# Substitutions in a nanobody against wound-induced protein 1

This nanobody covers a patch of wound-induced protein 1, from lamiid plants, where a helix bearing glutamates lies beside a strand and the loop leading into it. All structures and changes in binding described here are computed, and none is measured.

Target sequence, possibly one domain of the protein: MSSAVTAIEQLYEAVSSGGDVSGLIGSELEWWFHGPQKCDYMMRKLTGKSTAVDLKFEPRNMEAIDDVVIVEGWEGEAYWVHVWTLKNGVITHLREYFNTWLTVTDVCRPLCYSAGAAPLWQSHHQQYQQLPQRSMPGLMLAI

Starting nanobody: EVQLVESGGGVVQPGGSLRLSCVASRISVRDDAMAWYRQTPGNQRDWLATIYVNDKTVYADSVKGRFTVSRDNAKNTVYLQMNSLRPEDTALYYCRDKWRNYWGQGTLVTVSS

The predicted pose of the binder on its target:
């Protein structure tokens, strides 16, 4: 089984070069977007709807937790996080966050043991700490 | 104006080790993802390893456990420690500022049996 990180490295290489990503993405990709309207740049890229003025993704940090790969990047006023979920080496889910300070508390099934004291992952760069705060799972949004 | 200069290549026996260095000028190695690639004649450059801004490292399956990428910000240098070298590791090794797309000239590694 290829590592989840290797697949996501290949994805960003292909996205940056205009290459083919179809072998990396499952037939039933589930996608969520959190951010300002029309800032779903990764999904636009994946569906062939990006334009020359769209954000170019330059991953600054990448971290894997089991089969979930969290990638973040920034440039100027833009800050983004992509949370990729893979199954059997193939991407099945994308959570796309734009200009959002993200805390990840639960990525695992059947149980998560990180509840309470510290998140599994946190947005990294303090320059962007003032952005709207969200968590994954989005428990606050359910309330 | 940006330059990446690799060094440390040479001839080594199978099972041996080498440490490659990549000295950067006009950019800072701490500010972007830095990566190592290798190329054999007639083939595309193969990605080997990336060190990200938070010092997390990722590796291609072919080198995981044998190669280690690291960085010294004070010397503005990225390293590739290569252990347990095999004849198939023979290649020209390149350093890259990954997303700014700057490449070095390469340093040759030959693993002869």
């Amino acid at each position: 089984m290829s590592s989840a990180v290797t697949a996501i490295e290949q994805l960003y290489e292909a996205v940056s070069s205009g290459g083919d990503v179809s072998g990396l993405i499952g037939s039933e990709l589930e996608w969520w977007f959190h951010g300002p309207q029309k800032c779903d740049y990764m999904m636009r890229k994946l569906t062939g709807k990006s334009t020359a003025v769209d954000l170019k993704f330059e991953p600054r940090n990448m971290e894997a937790i089991d089969d979930v790969v969290i990638v973040e990047g920034w440039e100027g006023e833009a800050y983004w996080v992509h949370v990729w979920t893979l199954k059997n080496g193939v991407i099945t889910h994308l959570r796309e966050y734009f200009n959002t300070w993200l805390t990840v508390t639960d990525v695992c099934r059947p149980l998560c043991y990180s509840a309470g004291a510290a998140p599994l992952w946190q947005s990294h760069h303090q320059q962007y700490q003032q952005l709207p705060q969200r968590s994954m799972p989005g428990l606050m949004l359910a309330i | 104006e940006v330059q990446l200069v690799e060094s440390g290549g040479g001839v080594v026996q199978p099972g041996g080790s080498l440490r490659l260095s990549c000295v950067a000028s006009r950019i800072s190695v701490r500010d972007d993802a830095m990566a190592w690639y290798r190329q054999t004649p007639g083939n595309q450059r193969d990605w080997l390893a990336t060190i990200y801004v938070n010092d997390k490292t990722v590796y291609a399956d072919s080198v995981k456990g044998r190669f280690t990428v690291s960085r010294d910000n004070a010397k503005n240098t990225v390293y590739l420690q290569m252990n347990s070298l095999r004849p198939e590791d023979t290649a020209l090794y390149y350093c890259r500022d990954k997303w700014r797309n700057y490449w070095g000239q390469g340093t040759l590694v030959t693993v002869s049996s």

Numbering runs sequentially along each chain and follows no antibody scheme. On the target's helix, E9 and E13 form salt bridges with binder K98, and E13 also meets binder R96 and Y37. Binder Y52 hydrogen-bonds to E9 and lies along target P59 to M62, while binder D32 pairs with target R60. Each variant is made from, and compared with, the best design so far, called the reference.

Variant 1. D31T, Y59R and R100Y together cause a large predicted loss. In the reference, binder D31 grazes target R60, binder Y59 grazes target T6, and binder R100 sits near the like charge of R60. Removing that repulsion might seem helpful, but the variant has no reliable pose, and no single substitution can be blamed.

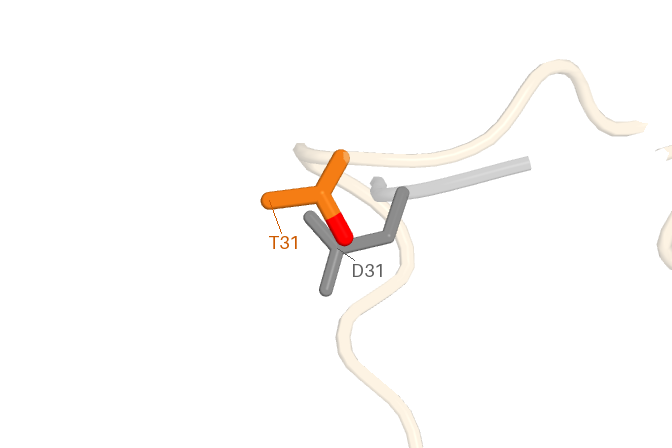
D31T is shown with no target residue near enough to draw; close-ups have the old side chain gray, the new one orange and target residues blue. In every panel, a dashed line is a polar contact in that particular model; the text counts only contacts that most of the models share.

Variant 2. K98R leaves predicted affinity about the same. The lysine, in CDR3, pairs with target E9 and E13, whereas arginine pairs with E9 and E58. Neighbouring binder W99 also trades some contacts. Either positive side chain appears to suit this acidic cluster, and the reference keeps lysine.

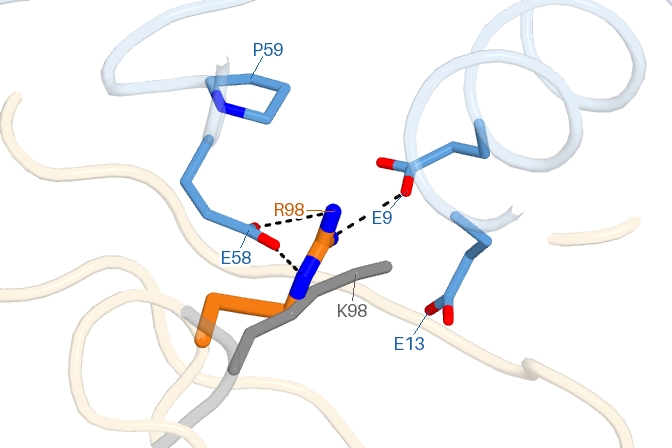
K98R is shown with target E9, E13, E58 and P59.

Variant 3. With D31L, A33L and Y52N, predicted binding is much weaker. Binder D31 and A33, in CDR1, only brush the target, but Y52, in CDR2, links its helix and strand. No dependable pose emerges. Losing the aromatic ring is a plausible cause, although the leucines may contribute.

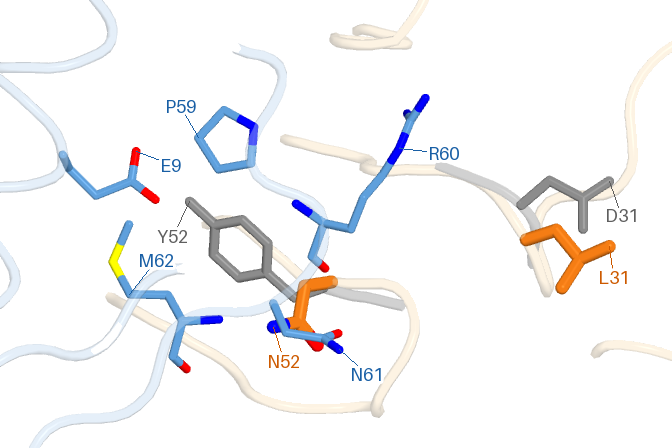
Y52N and D31L are laid onto the reference pose, with target E9 and P59 to M62.

Variant 4. Y52K alone makes predicted affinity fall sharply. Lysine could in principle pair with target E9, but it lacks the flat ring that rests on target P59 to M62, and the nanobody cannot be placed with confidence. A complementary charge seems a poor replacement for tyrosine's fit.

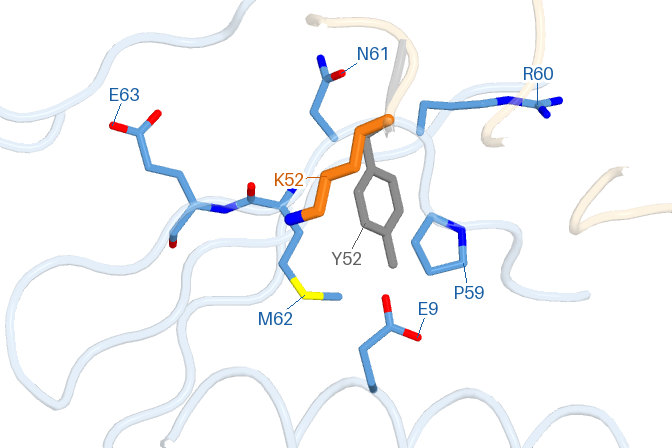
Y52K is laid onto the reference pose, with target E9 and P59 to E63.

Variant 5. Y59F comes out level in the prediction and is not kept. With or without its hydroxyl, this CDR2 ring only skims target T6, which suggests that the hydroxyl does little at the interface.

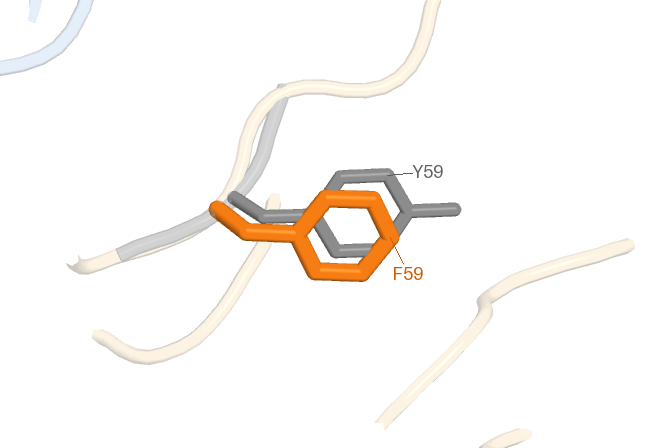
Y59F is shown with no target residue close enough to draw.

Variant 6. Y59W brings a predicted gain. The larger ring still only skims target T6, while elsewhere binder W99 picks up packing against target E13. The effect may be indirect, since the local contacts do not explain it. W59 joins the reference.

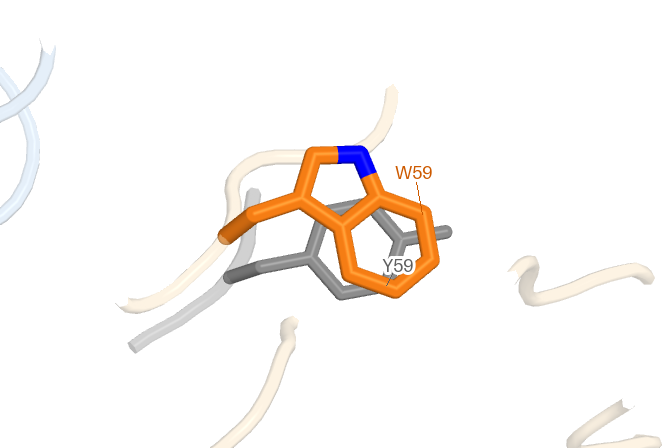
Y59W is shown with no target residue in drawing range.

Variant 7. Y52F comes out far behind in the prediction. Phenylalanine preserves the packing along target P59 to M62 but cannot hydrogen-bond to target E9, and binder V58 loses its contact with E9 too. New contacts, including a salt bridge from binder K56 to target E63, do not compensate. Unlike the hydroxyl at binder position 59, this one appears important.

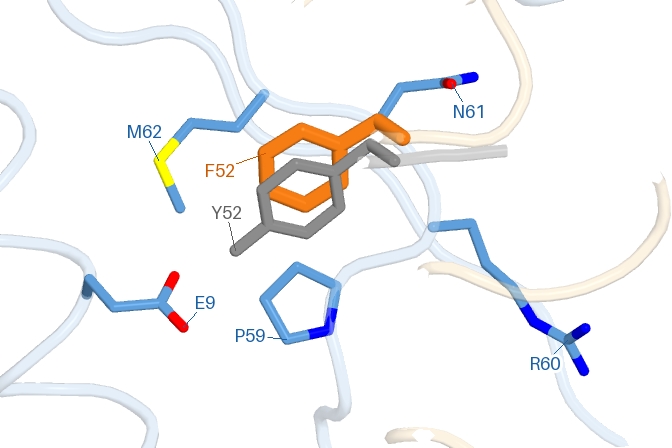
Y52F is shown with target E9 and P59 to M62.

Variant 8. K56L produces a large predicted loss. The CDR2 lysine makes only glancing contact with target M62 and E63, yet with leucine no convincing pose is found. Attraction to E63 may help in this sequence background, but such light contacts do not explain the size of the loss.

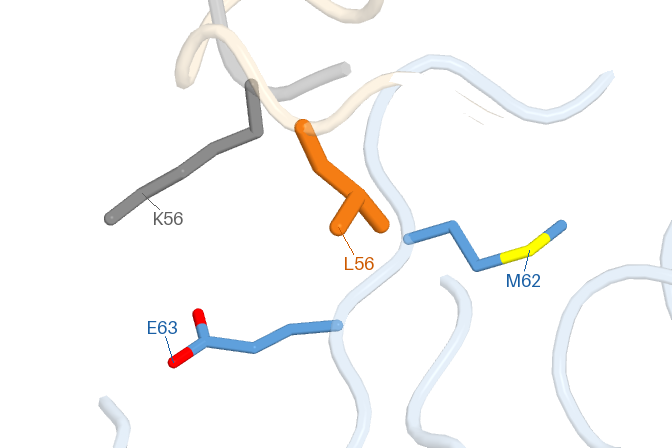
K56L is shown with target M62 and E63.

Variant 9. With W99N, predicted affinity rises. The CDR3 tryptophan rests against target Y12, E13, S16, E58 and P59 and hydrogen-bonds to the P59 backbone. Asparagine instead bonds to the E58 backbone and lies against R60. Meanwhile binder Y37, W47 and W59 gain hydrogen bonds to target E13, E9 and T6, respectively, so shedding bulk may let the nanobody settle better onto the helix. N99 is carried forward with W59.

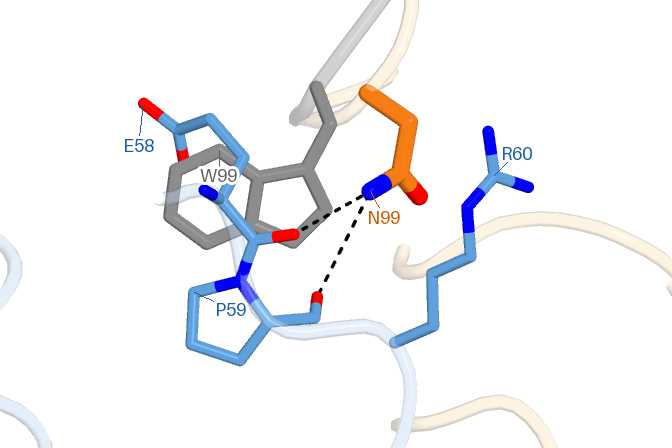
W99N is shown with target E58, P59 and R60, the old binder laid onto the new pose.

Variant 10. Combining D32N, V53P and R100E makes predicted binding far weaker. Binder D32 gives up the charge that pairs with target R60, and proline alters the backbone where binder V53 hydrogen-bonds to the same residue. Binder R100 has no lasting target contact in the reference. Without a trustworthy pose or separate tests, the effects cannot be untangled here.

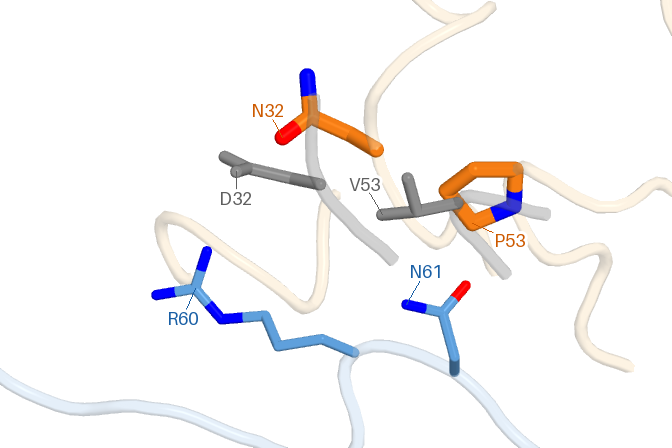
V53P and D32N are shown with target R60 and N61.

Variant 11. For K98L, predicted affinity falls steeply. Leucine cannot form the lysine's salt bridges to target E9 and E13, and the complex has no well-defined pose. Since arginine is tolerated in variant 2, positive charge is probably what this position needs.

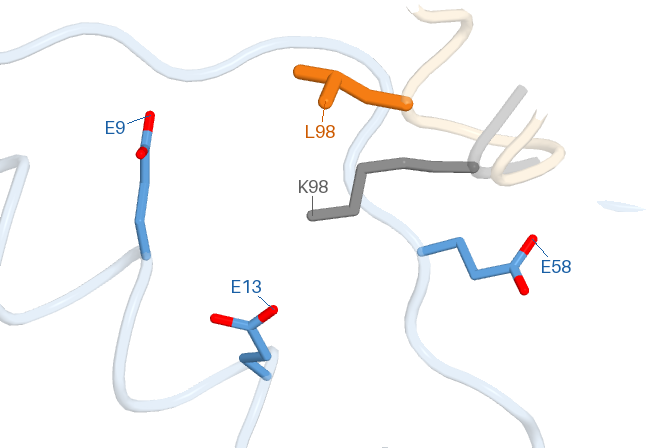
K98L is shown with target E9, E13 and E58.

Variant 12. K56L, K98R and N99W together come out behind in the prediction. Binder residue 56 shifts from target E63 to M62, R98 adds a salt bridge to target E58, and the restored tryptophan lies against target R60 and W74. Hydrogen bonds are lost, including those from binder N99 to target E58, W47 to E9, and V53 to R60. Returning bulk to position 99 may be costly, as variant 9 suggests, but it is not isolated here.

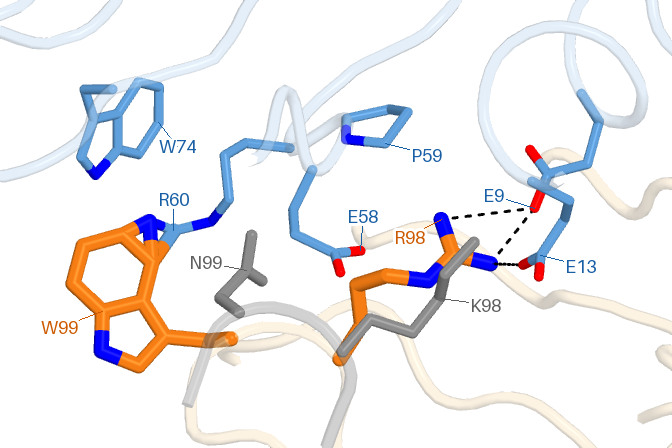
K98R and N99W are shown with target E9, E13, E58, P59, R60 and W74.

Variant 13. N101A leads to a large predicted loss. This CDR3 asparagine has no persistent contact with the target, yet the alanine variant lacks a reliable pose. The contacts offer no explanation, though N101 might support the shape of its loop.

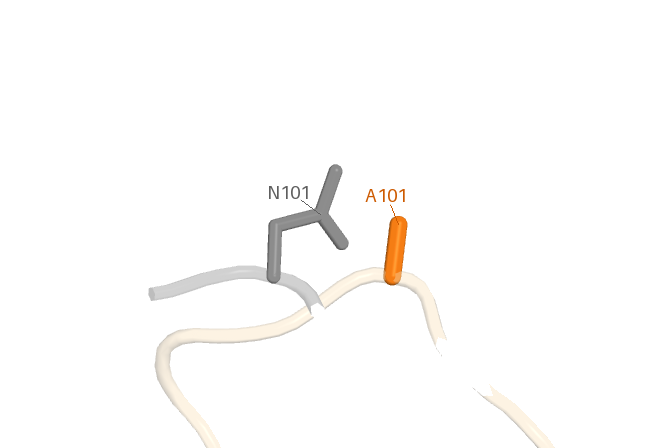
N101A is shown with no target residue near enough to draw.

Variant 14. With V53P alone, predicted binding is weaker. Valine leans on target R60 and shares a backbone hydrogen bond with it, whereas proline, which has no backbone NH, just grazes it. Hydrogen bonds from binder D31, W47 and N54 also disappear, apparently outweighing new packing of W47 against target Q10. The reference keeps valine.

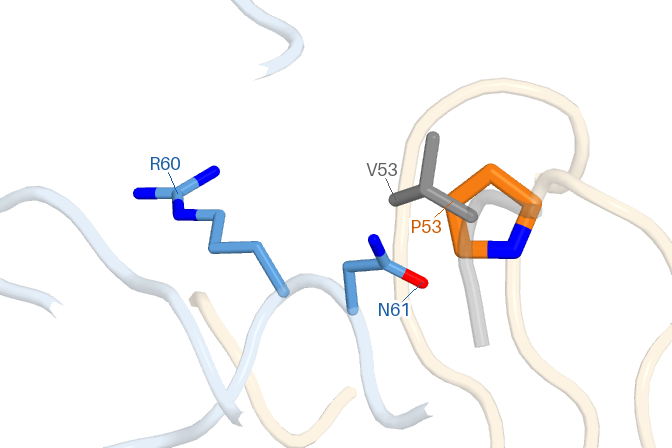
V53P is shown with target R60 and N61.

Variant 15. S28N, V53P and K56L together come out ahead in the prediction. Binder residue 28 makes no steady target contact before or after. Proline again gives up the backbone bond to target R60, and binder D32 loses its salt bridge there. However, binder L56 packs against target M62 in place of E63, N54 bonds to the M62 backbone, and Y52 gains packing on target E9. V53P and K56L each lose alone, so they may work here by reseating CDR2 together, although a role for S28N cannot be excluded. All three enter the reference.

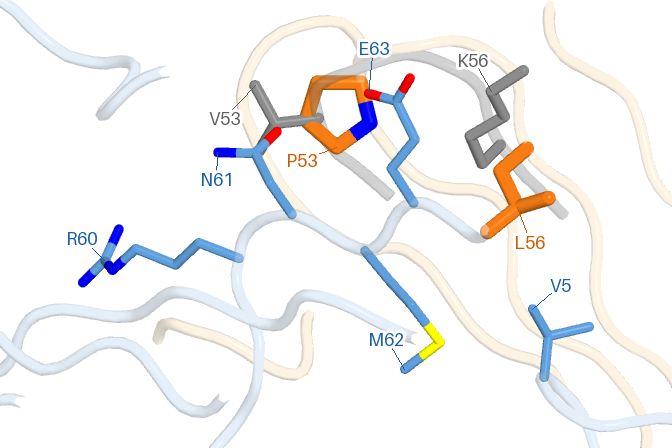
V53P and K56L are shown with target V5 and R60 to E63.

Variant 16. A33V, T50S and N54S leave predicted binding essentially unchanged. Binder V33 reaches target R60, S50 preserves threonine's hydrogen bond to target E9, and S54 keeps the bond to the target M62 backbone while adding bonds to N61. Binder Y37 and W47, however, lose contact with target E13 and Q10, respectively. Gains on the strand seem to cancel losses on the helix, and the reference stands.

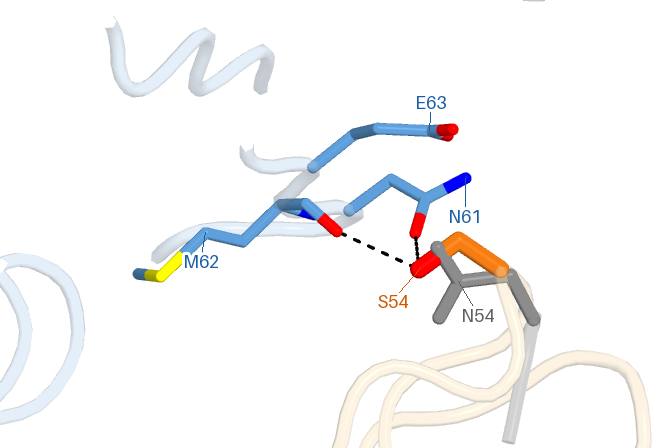
N54S is shown with target N61, M62 and E63.

The best design overall is variant 15, which carries S28N, V53P, K56L, Y59W and W99N. Its predicted binding is much stronger than that of the starting nanobody, and its interface is modelled with confidence.

Final nanobody: EVQLVESGGGVVQPGGSLRLSCVASRINVRDDAMAWYRQTPGNQRDWLATIYPNDLTVWADSVKGRFTVSRDNAKNTVYLQMNSLRPEDTALYYCRDKNRNYWGQGTLVTVSS

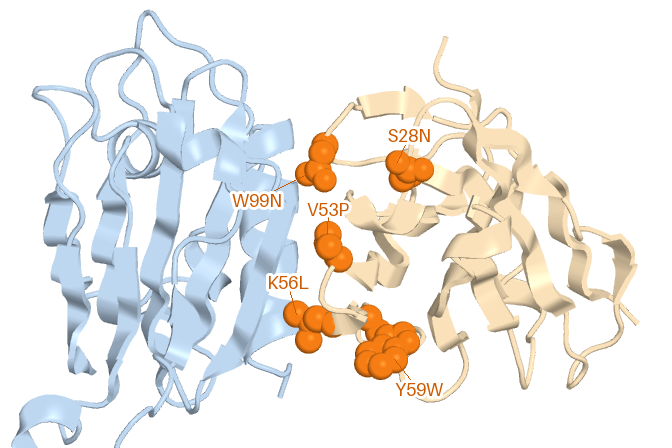
The final complex is shown with the target pale blue, the binder pale orange and the side chains that differ from the start as orange spheres.

The predictions favor a binder that meets target E9, E13 and E58 with positive charge and hydrogen-bond donors. Binder K98 reaches all of these glutamates in the final model, supported by R96, Y37 and T50. Binder position 52 does best as tyrosine, with its ring along the target strand and its hydroxyl on E9. Binder W47 and V58 provide nonpolar packing against the helix, while tryptophan is preferred at position 59 and the smaller, polar asparagine at 99.

The predictions argue against removing the charge at binder position 98, replacing Y52, or trimming N101 to alanine, despite its lack of steady target contact. Proline at 53 and leucine at 56, the latter against target M62, are favored only as a set with N28, and neither is favored when introduced alone.